Student: What surface does this nanobody cover on its target, a peptidase C39 domain-containing protein from an unclassified Helicobacter?

The target sequence is: MKKLIIFIFIYGLSADIYLTKDNIFLEKSVKSWVEFKNDKLVRQHYDYSCGSASLATLLKYYYREEGISEQGIIEEILKSKGYAMSENEVLKDGDNVISFSDLSAYAQGKGFKAIGLAIDFETLSKLQLPAIIYVNIRDIGHFSVYKGVDNTYVYLADPSFGNIKIRLDKFKSMFYQRQDSKYPGKILIFLSQDKNLNIDKDFMDISKQKGLKVDDRLKQNLIYQFKNF

The starting nanobody is: QVQLQESGGGLVQSGGSLRLSCAASRNRSSLLIAGWYRQAPGNQRELVASITPSGTTKYVDSVKGRFTISRDIAENTVYLQMNSLNPEDTAVYYCKGLVLGRGRLPYYWGKGTQVTVSS

Tutor: It covers a helix bearing Gln71, Ile74, Glu75 and Leu78, and loops around Tyr46 and Asn96. Numbering runs sequentially along each chain, not by an antibody scheme. All structures and binding outcomes here are predictions, untested by experiment.

Student: The first step changes binder proline 53 to aspartate and lysine 58 to arginine, both in CDR2. What happens?

Tutor: Pro53 rests on target Gln71 and Glu75, while Lys58 grazes target Glu87. The pair is predicted to impair binding severely, leaving no reliable pose. Aspartate may repel Glu75, though the replacements are not separated.

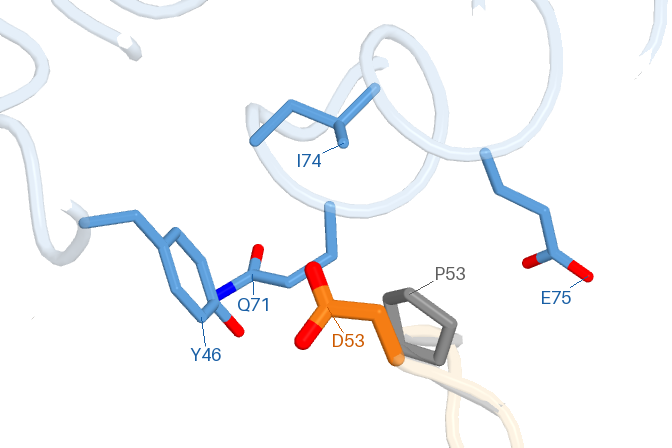
Proline 53 to aspartate, overlaid on the earlier pose near target Gln71 and Glu75, with the old side chain gray, the new orange and target residues blue. Each close-up shows one of several predicted models, with close polar atoms joined by dashes; only those that persist from model to model count as bonds in the text.

Student: What about leucine 32 to glutamine, in CDR1?

Tutor: Leu32 lies against target Tyr46, Ile74 and Leu78. The replacement is expected to hurt. No dependable pose emerges, perhaps because a polar amide suits this greasy patch poorly.

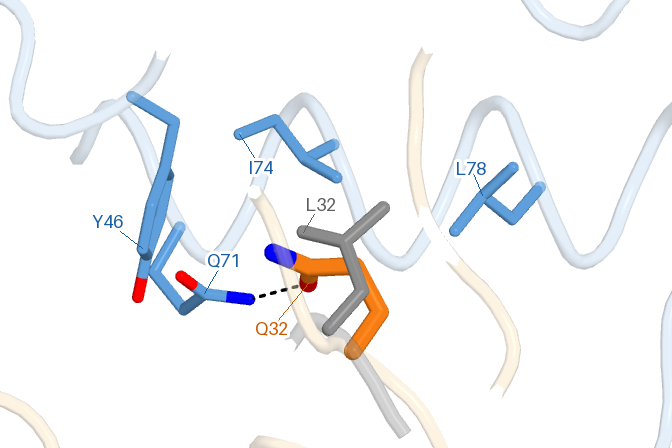
Leucine 32 to glutamine, with target Tyr46, Ile74 and Leu78.

Student: And next door, leucine 31 to histidine?

Tutor: Leu31 only brushes target Tyr46. Histidine is computed to be strongly unfavorable. The pose becomes uncertain, which so slight a contact does not explain.

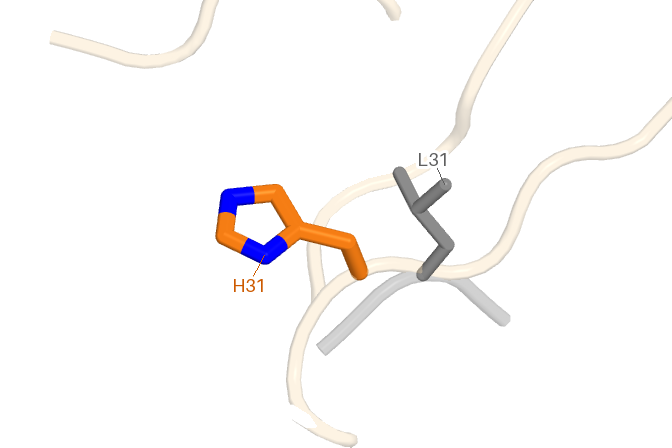
Leucine 31 to histidine, with no target residue close enough to draw.

Student: How does proline 53 to lysine fare?

Tutor: It removes the ring from target Gln71 and Glu75, and the modelled interface deteriorates sharply, with no trustworthy pose. Since variants with either charge fare badly, proline's compact shape or rigidity probably matters.

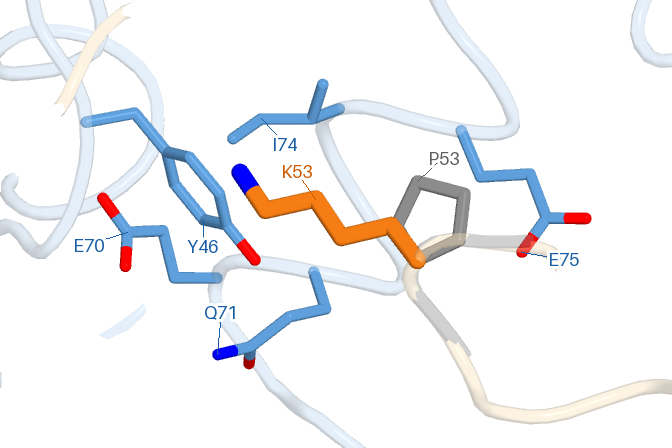
Proline 53 to lysine, overlaid on the earlier pose near target Gln71 and Glu75.

Student: In CDR3, what about leucine 100 to glycine with glycine 101 to serine?

Tutor: Leu100 contacts target Tyr48 and Ser49; Gly101 skims target Tyr48, Asn96 and Val97. Predicted binding is about unchanged, so the starting design remains the current lead. Both new residues make little contact, but gains elsewhere may compensate, including a hydrogen bond from binder Tyr37 to the backbone of target Ser86.

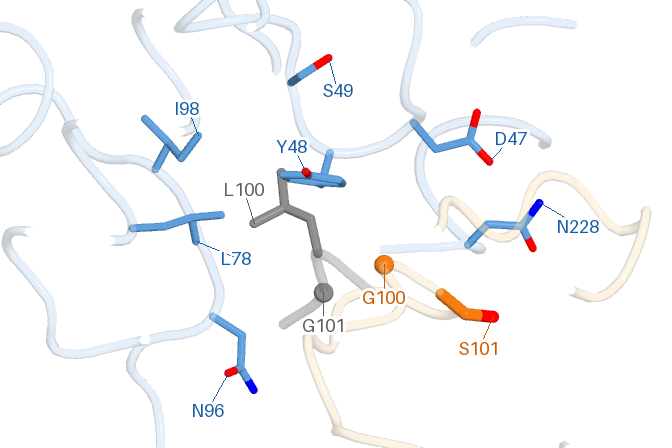
Leucine 100 to glycine and glycine 101 to serine, with target Tyr48, Ser49 and Asn96.

Student: And arginine 28 to lysine, in CDR1?

Tutor: Arg28 leans on target Asp47. The replacement is computed to be roughly neutral and is not kept. Lysine meets target Asn221 instead, suggesting the original contact is dispensable.

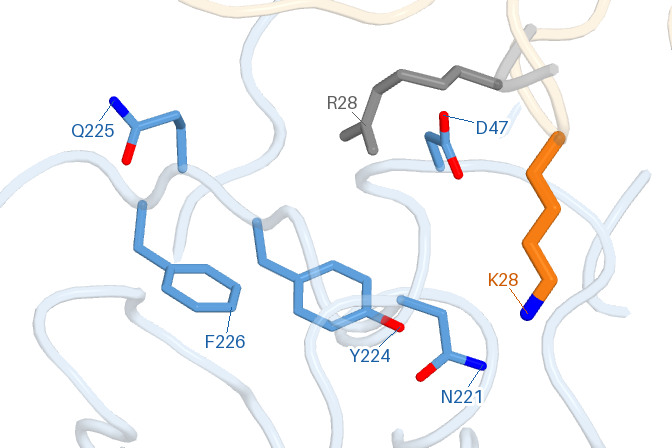
Arginine 28 to lysine, with target Asp47 and Asn221.

Student: What does leucine 100 to methionine do?

Tutor: Leu100 sits against target Tyr48 and Ser49. This step is expected to enhance affinity and becomes the current lead. Methionine keeps Tyr48 and reaches target Ile98; its flexible, unbranched chain plausibly fits these hydrophobic residues better.

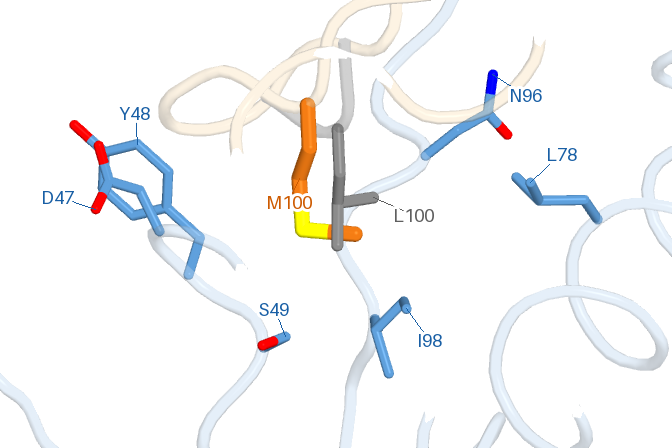
Leucine 100 to methionine, with target Tyr48, Ser49 and Ile98.

Student: What about leucine 31 to tyrosine together with threonine 56 to arginine?

Tutor: Leu31 lightly touches target Tyr46, as CDR2's Thr56 does target Glu75. The modelled interface improves, and both are carried forward. Arg56 forms a salt bridge with Glu75, while Tyr31 only grazes target Tyr46 and Tyr48. The pose shifts, bringing binder Pro53 onto target Ile74 and costing binder Leu32 its packing. Charge pairing may contribute, but neither replacement can be credited alone.

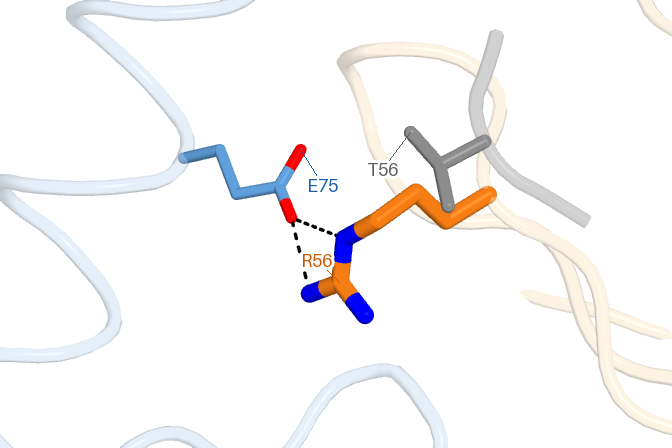
Threonine 56 to arginine, with target Glu75.

Student: And serine 50 to proline, in CDR2?

Tutor: Ser50 rests against target Ser86. Proline is predicted to improve binding and joins the current lead. It keeps that contact and adds target Met85, a likely partner for its nonpolar ring.

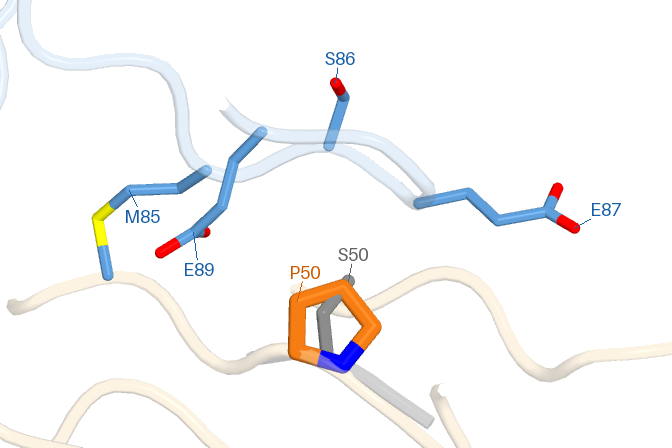
Serine 50 to proline, with target Met85 and Ser86.

Student: How about leucine 105 to arginine, in CDR3?

Tutor: Leu105 makes glancing contact with target Leu91 and Asn96. The replacement is expected to help and is kept. Arginine only brushes target Asp93, although their opposite charges may attract. The benefit could be indirect, since binder Leu32, Leu98 and Met100 gain packing against target Tyr46, Leu78 and Lys81, respectively.

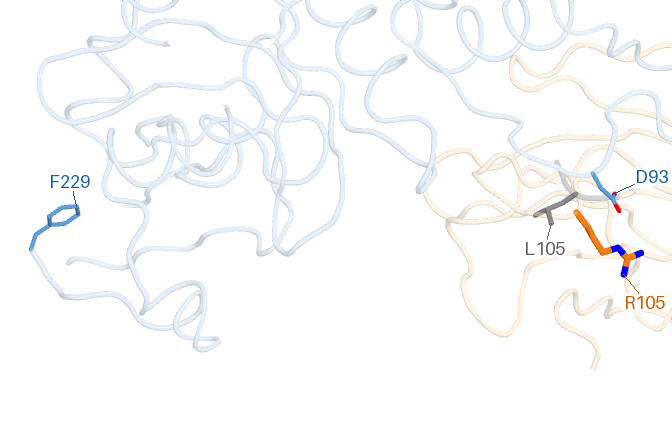
Leucine 105 to arginine, with target Asp93 and Phe229.

Student: What happens with tyrosine 31 to isoleucine?

Tutor: Tyr31 just reaches target Tyr46. Isoleucine is expected to reduce affinity greatly. It touches Tyr46 just as lightly, but the pose moves and binder Ser30 loses its hydrogen bond to target Asp47. Position 31 may act through the shape of CDR1, as its own contacts explain little.

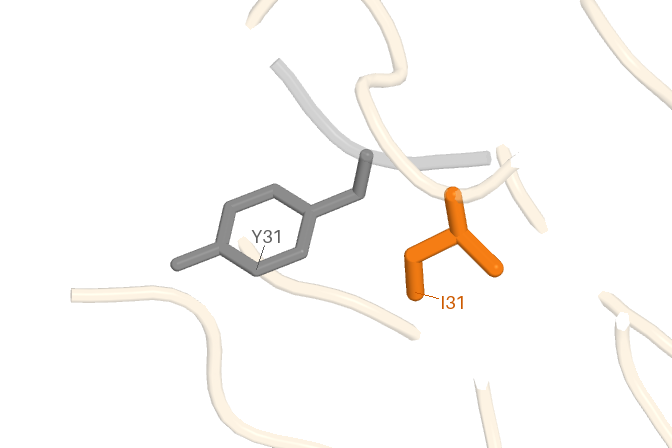
Tyrosine 31 to isoleucine, with no target residue near enough to show.

Student: And serine 29 to tyrosine, in the same loop?

Tutor: Ser29 shares a backbone hydrogen bond with target Asp47. Tyrosine is computed to be unfavorable. It keeps that bond and adds packing against target Tyr46, but binder Ser30 loses its bond to Asp47, so the extra bulk may disturb its neighbor.

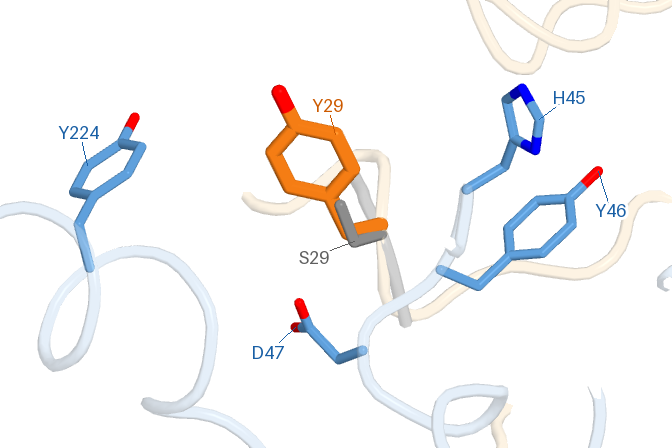
Serine 29 to tyrosine, with target Tyr46 and Asp47.

Student: What about tyrosine 107 to lysine, in CDR3?

Tutor: In the current lead, Tyr107 nestles against target Tyr83, Glu89 and Leu91 and hydrogen-bonds to the target backbone at Val90 and Leu91. Lysine is predicted to impair binding. It gains a salt bridge with Glu89, which apparently cannot repay the lost ring packing and hydrogen bonds.

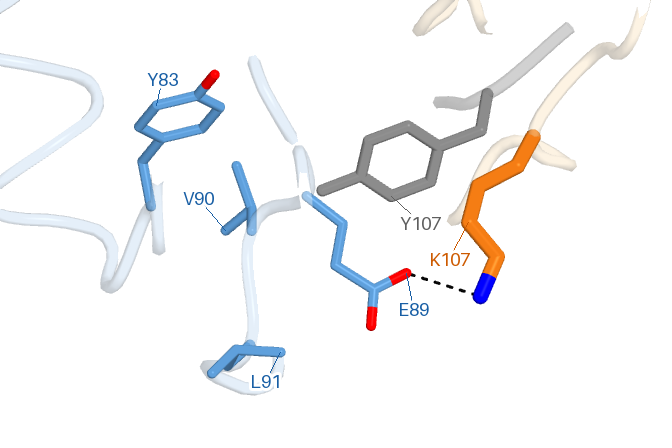
Tyrosine 107 to lysine, with target Tyr83, Glu89, Val90 and Leu91.

Student: How does glycine 101 to proline fare?

Tutor: Gly101 now bonds backbone to backbone with target Asn96. The modelled interface deteriorates greatly. Proline only grazes Asn96, and the backbone bond between binder Gly103 and target Gly94 also disappears. Its constrained ring and missing amide hydrogen probably disrupt the pairing.

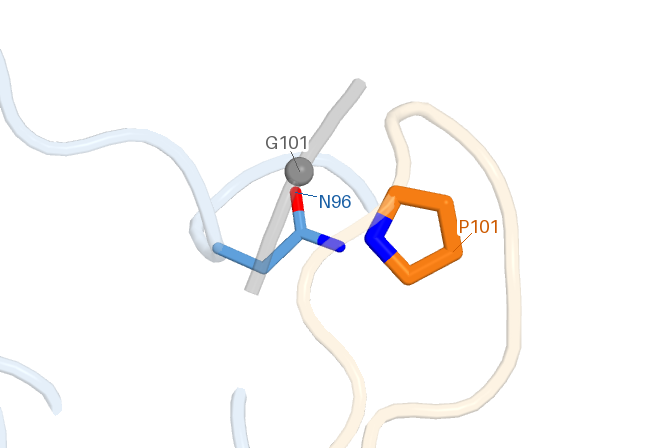
Glycine 101 to proline near target Asn96, with the old binder overlaid on the new pose.

Student: And glycine 101 to tyrosine?

Tutor: The same bond to target Asn96 is in place beforehand. This step is expected to hurt. Tyrosine loses the bond and merely skims target Val97, while binder Met100 leaves target Lys81 and Ile98. The position seems to need something small, consistent with serine being tolerated in the earlier pair.

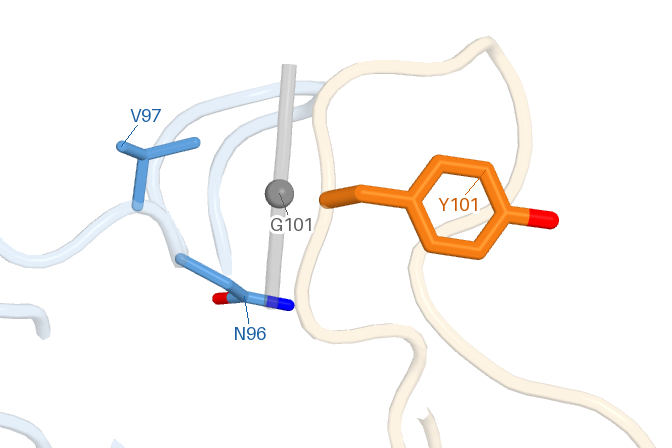
Glycine 101 to tyrosine, with target Asn96 and Val97.

Student: Which design comes out best overall?

Tutor: The one carrying Tyr31, Pro50, Arg56, Met100 and Arg105. It is predicted to bind far better than the start, with a confidently modelled interface.

Its sequence is: QVQLQESGGGLVQSGGSLRLSCAASRNRSSYLIAGWYRQAPGNQRELVAPITPSGRTKYVDSVKGRFTISRDIAENTVYLQMNSLNPEDTAVYYCKGLVMGRGRRPYYWGKGTQVTVSS

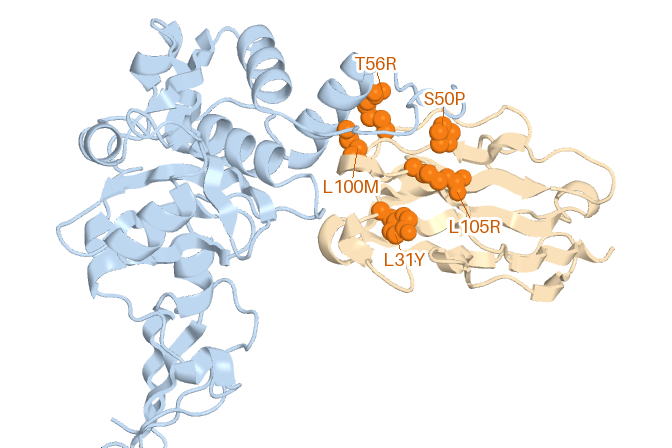
The final complex, with the target pale blue, the binder pale orange and side chains differing from the start as orange spheres.

Student: So what does this target want from a binder?

Tutor: At the target helix, the predictions favor a compact Pro53, with binder Thr52, Ser54 and Arg56 supplying hydrogen bonds and positive charge to target Glu75. They favor nonpolar packing from Pro50 onto target Met85 and from Met100 onto target Tyr48 and Ile98, plus an aromatic, hydrogen-bonding Tyr107 beside target Leu91. Small residues suit binder positions 29 and 101, whose backbones pair with target Asp47 and Asn96. Binder Tyr31 and Arg105 belong to the favored design despite little direct contact.

The predictions disfavor charge at binder position 53, glutamine at 32, histidine or isoleucine at 31, bulk at 29, proline or bulk at 101, and trading the ring of Tyr107 for a salt bridge.